# A nanobody against a Bartonella phage protein

The starting design is a nanobody that lies side-on against a phage protein from Bartonella, touching it with all three CDR loops and part of its framework. The target sequence may represent one domain of that protein.

Target: MNTLFKLLSWLILLSLAGCEGFFAPPPGEVYGWLKPGADFTEVGKALLECGMPTPYDEDSENREVSINAKATIYACMIQAGFRYKDKAVSRVGGPCYTFKEENLPICQPGAVIPQRSVKKRLNSPFCKKSPVQPECKP

Starting nanobody: EVKLVESGGGLVQPGGSLRLSCAASGFTFSIGIMGWYRQTPGKQRDLVADITRSGSTVYGDSVKGRFTISRDNTKNTVYLQMNSLKPEDTAVYYCAAPPRGRFLFSYWGQGTQVTVSS

Structure prediction before any mutation:
């Protein structure tokens, strides 16, 4: 009984070590957002629903996202009731403050901030590559 | 306390070369993708090049084949080798360094001016 449990524990640990990119500590973006009652899976769903191609850093799909699209995702997350944990960023109003000299379309008066979209999440590059992930359930 | 310091900008003739450097200090966390952006007055910053910690690179179409990005993870420094410079490359060049795992937020340098003119 104890030997089987120890063997299973070692197999689980080896499994996790062999899938570092999958089972490593959460990428910083899901870690950067809070909403009362939301776990990392709910944050990941919201990011994908707001247009983030994958909730993890360093994937090629995220690298081509424009600064305006990044500001749009940020605005969508705020509109959905999430707050950004970094106080320096949240105090000044996020990307629209940082890039105020760039006249980003999403930062203009009257810009329409998109709502979260389940369709966008389920069709994201992340969910197409890894449909079994918790973030990819309807 | 986080600082990004760009250097290596200046005035150069068309066809010339410059090497930009960006040194990152004050980080208490791993740096993710590091990159260079450029901005001309009245326009948003455009990606010039970025590089992951493992060395995978992306380049903007207008600089591909002329510019080379590299990084030294032991120094938290990213470099941009700019060859065959054109007047259209005239811009303020900014270094960006998000915390590893972050996508929507980056720390930015103050920028370095590159001017290509005869």

All structures and binding effects described here are computed predictions, and none has been measured at the bench. Residues are numbered sequentially along each chain, without an antibody numbering scheme.

In the nanobody's CDR3, Phe103, Leu104 and Phe105 rest against target residues that include Met52, Trp33, Ile73 and Tyr84, while the loop's backbone hydrogen-bonds to target Glu29. Ile33 of CDR1 and Asp50, Ser56 and Val58 of CDR2 gather around target Arg63. The framework meets target Phe99 and Glu102. Each round makes one swap in the nanobody, starting from the best design so far, and is judged against that design.

## CDR3 and the pocket around target Trp33

What happens when Leu104 is swapped to Tyr?

Predicted affinity decreases, and the starting design is retained. Leu104 nestles against target Glu29, Trp33, Lys70 and Ile73, with a backbone hydrogen bond to Glu29. The Tyr variant has no reliably predicted pose, so its contacts cannot explain the result. One possibility is that its hydroxyl is costly to bury in this partly nonpolar pocket.

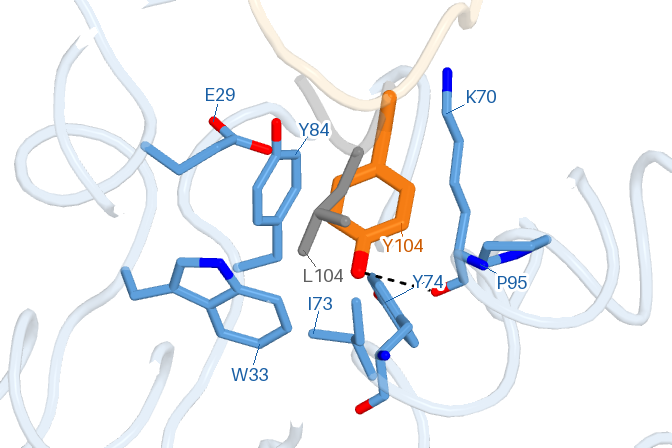
Leu104 to Tyr, with the old side chain in gray, the new one in orange, and target residues including Glu29, Trp33, Lys70 and Ile73 in blue. Each close-up shows one of several predicted models, with close polar atoms joined by dashes; the description keeps to bonds found in a majority of the models.

How does Leu104 to Phe fare?

The modelled interface improves greatly, and this becomes the best design so far. Phe104 keeps the backbone hydrogen bond to target Glu29 and the packing against Glu29, Trp33 and Ile73. It gives up target Lys70 but reaches Leu47, Tyr74 and Tyr84. The ring probably fills the pocket more fully than Leu does, without the polar hydroxyl of Tyr.

Other contacts shift too. Binder Arg102 gains packing and a salt bridge with target Asp86, and binder Phe103 gains a backbone hydrogen bond to target Lys70. Binder Ile33 loses touch with target Glu58, and binder Gly101 loses its backbone bond to target Glu29. Phe104 is carried forward.

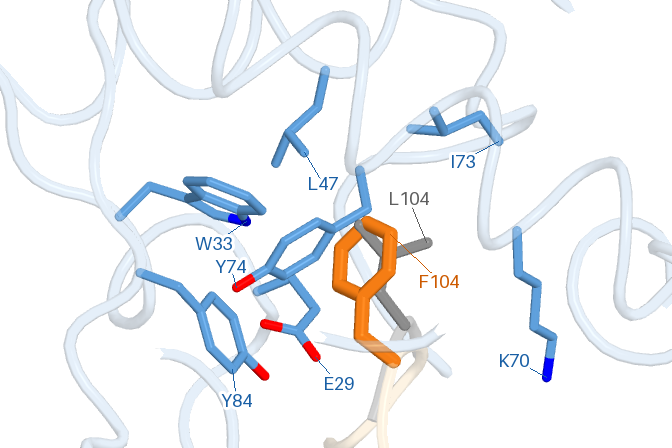
Leu104 to Phe among target Glu29, Trp33, Leu47, Ile73, Tyr74 and Tyr84.

## CDR3 beside target Asp86 and Asp57

What does Arg102 to Phe do?

It makes a much poorer predicted binder, so Arg stays. Arg102 hydrogen-bonds to target Tyr84 and lies against target Asp86, forming a salt bridge with it. A Phe side chain can supply neither polar interaction, which may account for the loss, although the variant's placement is too uncertain to inspect.

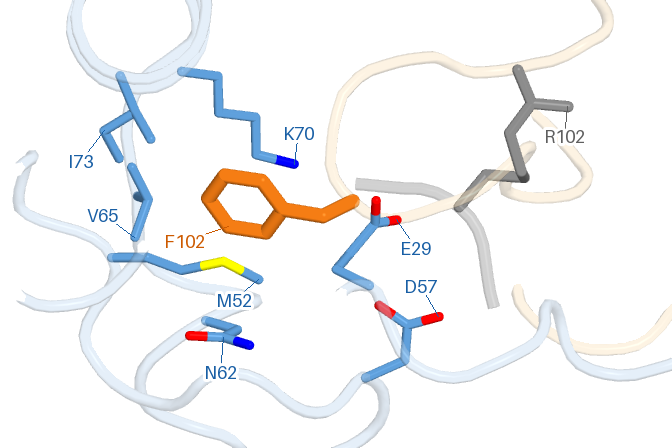
Arg102 to Phe, drawn with target residues including Glu29, Met52, Asn62 and Lys70.

And if Arg102 goes to Tyr?

This swap also underperforms heavily in silico and is dropped. No dependable pose emerges. Tyr could in principle donate a hydrogen bond to target Tyr84, but it has no positive charge to pair with target Asp86. A hydroxyl on the ring appears to be no substitute for the charged end of Arg.

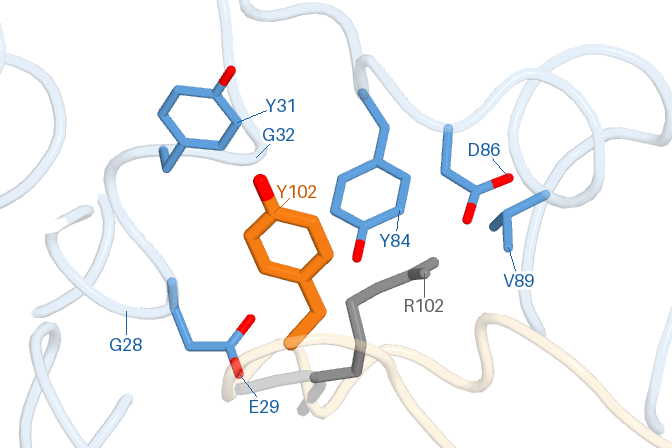
Arg102 to Tyr, with target residues including Glu29, Tyr84, Asp86 and Val89.

What follows from swapping Gly101 to Trp?

The modelled interaction gets far weaker, and Gly is kept. In the best design so far, Gly101 makes a backbone hydrogen bond to target Asp57. With Trp, the nanobody cannot be placed with any certainty. Gly needs little room and allows backbone angles that other residues resist, so the swap may distort the loop leading into the pocket.

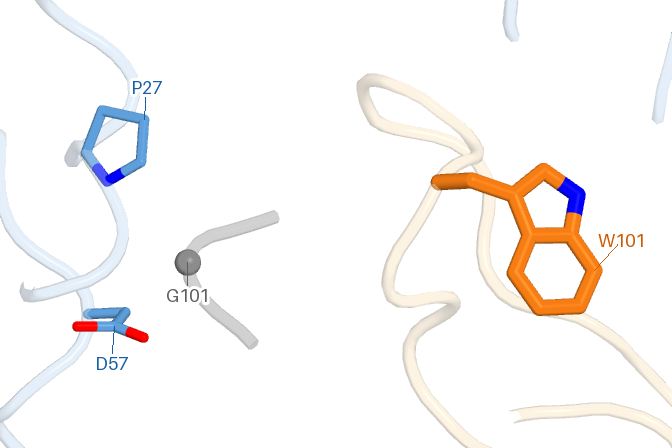
Gly101 to Trp, laid onto the earlier design's pose beside target Pro27 and Asp57.

How about Gly101 to Ser?

Predicted affinity decreases sharply, leaving the best design so far unchanged. The pose is again unreliable, so the fate of the bond to target Asp57 is unknown. Since Ser is small, bulk alone seems an insufficient explanation. The loop may need a conformation that only Gly adopts easily.

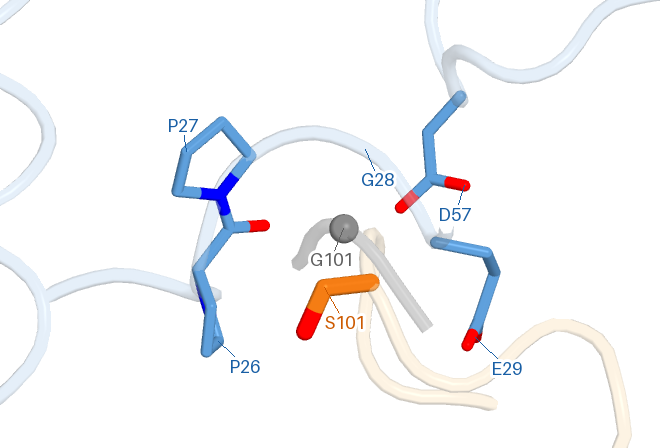
Gly101 to Ser with target Pro26, Pro27, Gly28, Glu29 and Asp57.

## CDR2 and CDR3 at the target's charged residues

What is the effect of Val58 to Ser?

The modelled interface deteriorates severely, and the swap is discarded. Val58, in CDR2, leans against target Arg63 and Glu64, whereas the Ser variant yields no trustworthy pose. Both target residues have nonpolar carbon stretches beneath their charged tips, and the branched side chain of Val probably covers these better than a small, polar Ser can.

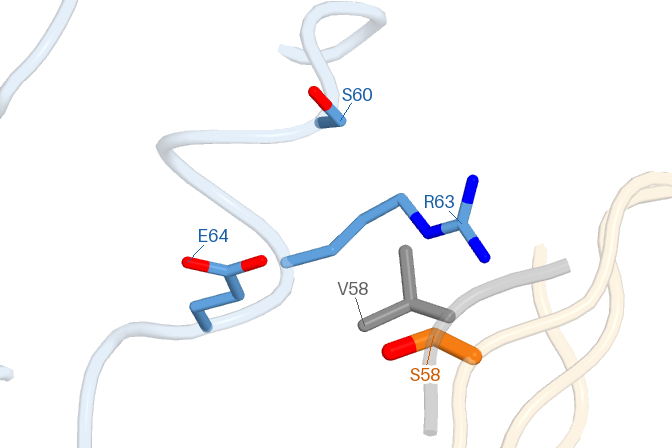
Val58 to Ser beside target Ser60, Arg63 and Glu64.

Back in CDR3, how does Arg102 to Leu compare?

It is a far poorer predicted binder, and Arg remains. Leu offers hydrocarbon surface but cannot reproduce the hydrogen bond to target Tyr84 or the salt bridge to target Asp86, and its own contacts are uncertain. Phe, Tyr and Leu differ in shape and polarity yet all lack a positive charge, which suggests that the pairing with Asp86 matters.

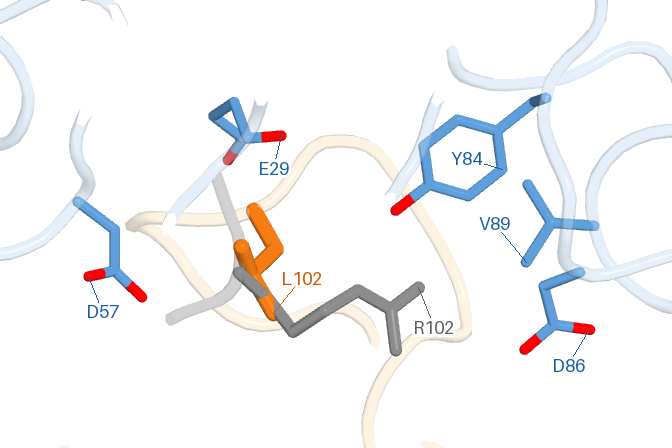
Arg102 to Leu with target Glu29, Asp57, Tyr84, Asp86 and Val89.

What comes of Asp50 to Glu?

The modelled interaction gets much weaker, so Asp is retained. Asp50, in CDR2, sits against target Arg63 and forms a salt bridge with it. Glu keeps the negative charge but adds a carbon, and no convincing pose is found for it. The likely lesson is that this charge has to be held at a particular distance from the backbone.

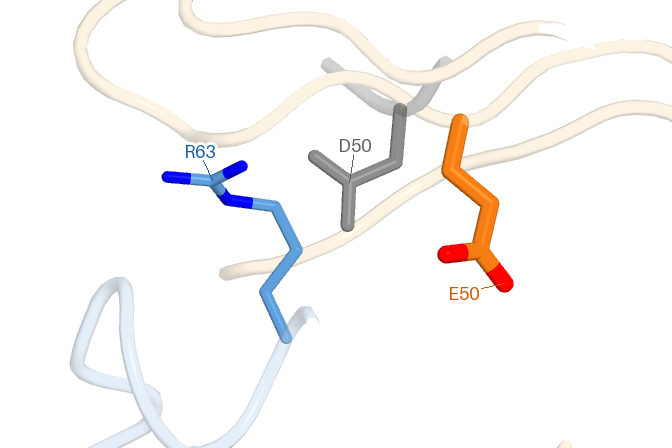
Asp50 to Glu next to target Arg63.

How does the design respond to Thr52 to Arg?

It underperforms in silico by a wide margin, and Thr stays. Thr52 only grazes target Arg63, so there is little direct contact to lose. The variant's pose is unresolved, but a long, positive side chain here could repel target Arg63 or crowd the binder residues around it.

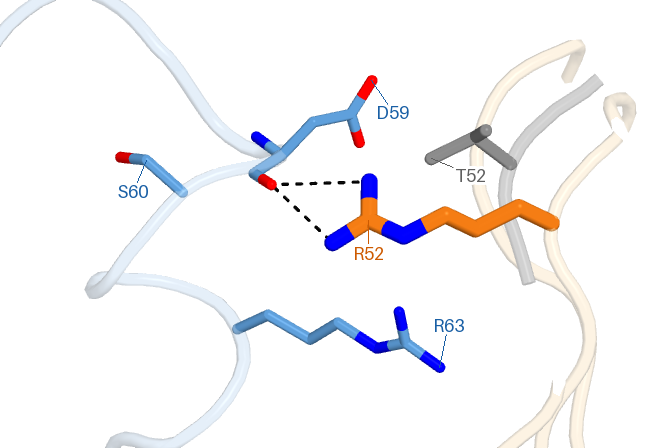
Thr52 to Arg with target Asp59, Ser60 and Arg63.

## CDR3 near target Pro26 and Lys70

What changes with Gly101 to His?

Predicted affinity decreases steeply, and the swap is not kept. Here the new contacts can be read: His101 rests against target Pro26, and the backbone hydrogen bond to target Asp57 is gone. The new packing evidently does not compensate. Together with Trp and Ser, this result suggests that a side chain at this position disturbs the loop's backbone arrangement.

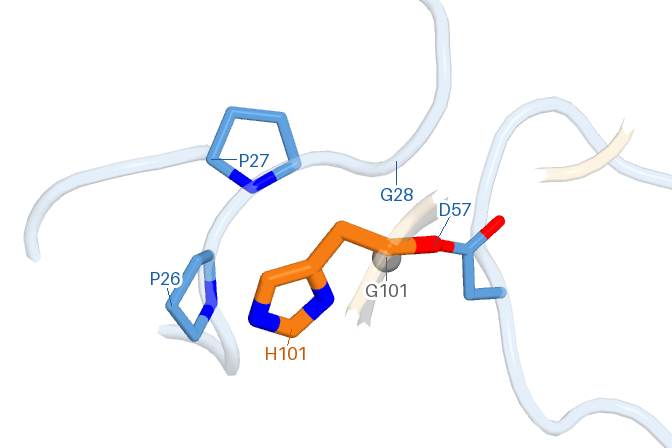
Gly101 to His among target Pro26, Pro27, Gly28 and Asp57.

Where does Pro98 to Arg lead?

Predicted affinity increases, and Arg98 joins Phe104 in the best design so far. Pro98 has no consistent contact with the target. Arg98 lies near target Lys70, a meeting of like charges that would ordinarily be unfavorable, while binder Ile33 regains its packing against target Glu58. The contacts at position 98 do not explain the gain. Removing a rigid Pro may let CDR3 settle differently, but this round cannot separate that from an effect of Arg itself.

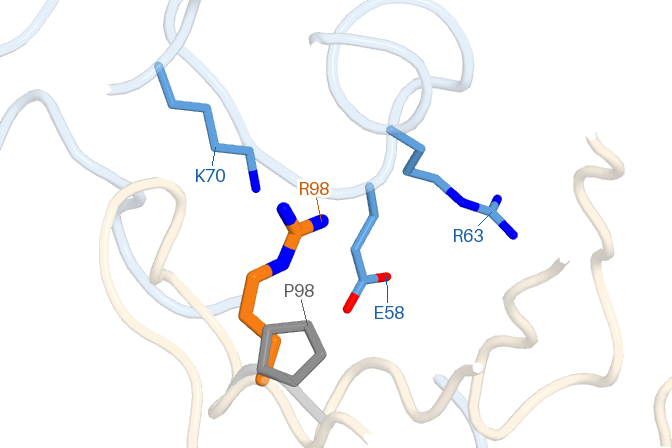
Pro98 to Arg with target Glu58, Arg63 and Lys70.

## The loop edges near target Arg63 and Asp57

What does the swap of Ser56 to Trp bring?

The modelled interface deteriorates greatly, so Ser is kept. Ser56 holds target Arg63 through both a backbone and a side-chain hydrogen bond. Trp56 preserves only the backbone bond. Loss of the hydroxyl is a plausible cause, though the bulk of Trp may contribute as well.

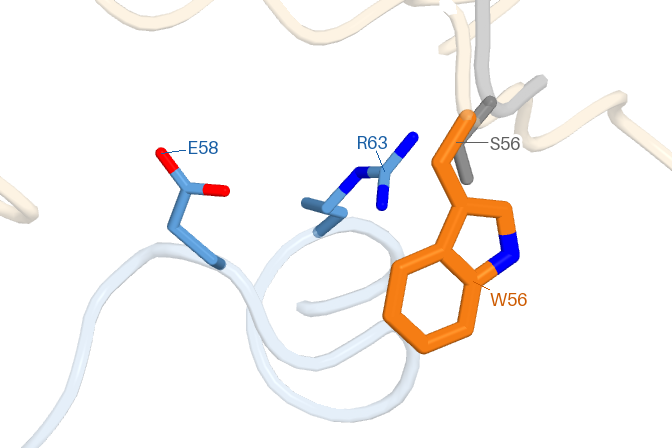
Ser56 to Trp beside target Glu58 and Arg63.

How does Pro99 to Leu turn out?

Predicted affinity is essentially unchanged, and the swap is not carried forward. Pro99 makes no lasting contact with the target, and Leu99 merely brushes target Asp57. Binder Arg102 loses its hydrogen bond to target Tyr84 at no evident cost, which fits the idea that its salt bridge is the more important interaction.

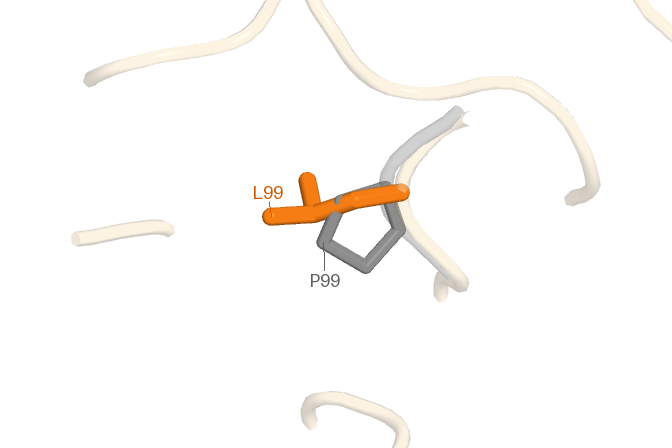
Pro99 to Leu, with no target residue near enough to be drawn.

What results from Thr52 to Ser?

The design performs about the same in silico, and Thr is left in place. Thr52 now lightly touches target Glu58 and Arg63, while Ser52 keeps only a faint contact with Arg63. The extra methyl group of Thr seems to add little. Either small hydroxyl residue is tolerated here, in contrast to Arg.

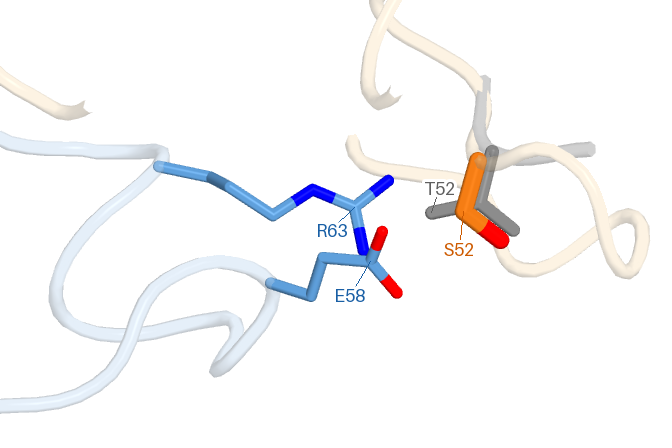
Thr52 to Ser near target Glu58 and Arg63.

## The whole interface

The best design overall carries two swaps, Leu104 to Phe and Pro98 to Arg. It is a far better predicted binder than the starting nanobody, and its interface is modelled with confidence.

Final nanobody: EVKLVESGGGLVQPGGSLRLSCAASGFTFSIGIMGWYRQTPGKQRDLVADITRSGSTVYGDSVKGRFTISRDNTKNTVYLQMNSLKPEDTAVYYCAARPRGRFFFSYWGQGTQVTVSS

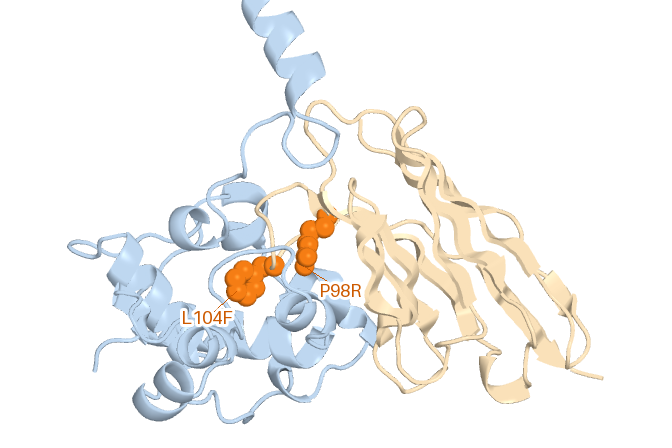
The final complex, with the target in pale blue, the nanobody in pale orange, and the side chains from Leu104 to Phe and Pro98 to Arg as orange spheres.

The predictions favor a hydrophobic stretch of CDR3, with Phe104 in the pocket lined by target Trp33, Leu47, Ile73, Tyr74 and Tyr84. Phe is preferred there to Leu, and Leu to Tyr. Just before this stretch, they favor Gly at binder position 101 and Arg at 102, facing target Asp86. Arg is preferred to Pro at binder position 98, for reasons the contacts leave open.

Around target Arg63, they favor a close-fitting set of short binder side chains: Asp50 for the salt bridge, Ser56 for hydrogen bonds and Val58 for packing. Binder position 52 accepts Thr or Ser, and position 99 in CDR3 accepts Pro or Leu. Binder Ile33, Phe103 and Phe105 also form part of the interface, as do framework Gln39, Arg45 and Trp108 at the patch formed by target Phe99 and Glu102, but no round tests them.

The changes to avoid in the binder, according to these predictions, are adding a hydroxyl to the ring at 104, adding a side chain at 101, and replacing the charge at 102 with an aromatic or aliphatic group. Near target Arg63, the same goes for a longer acid at binder position 50, a long positive residue at 52, a bulky ring at 56 and a small polar residue at 58.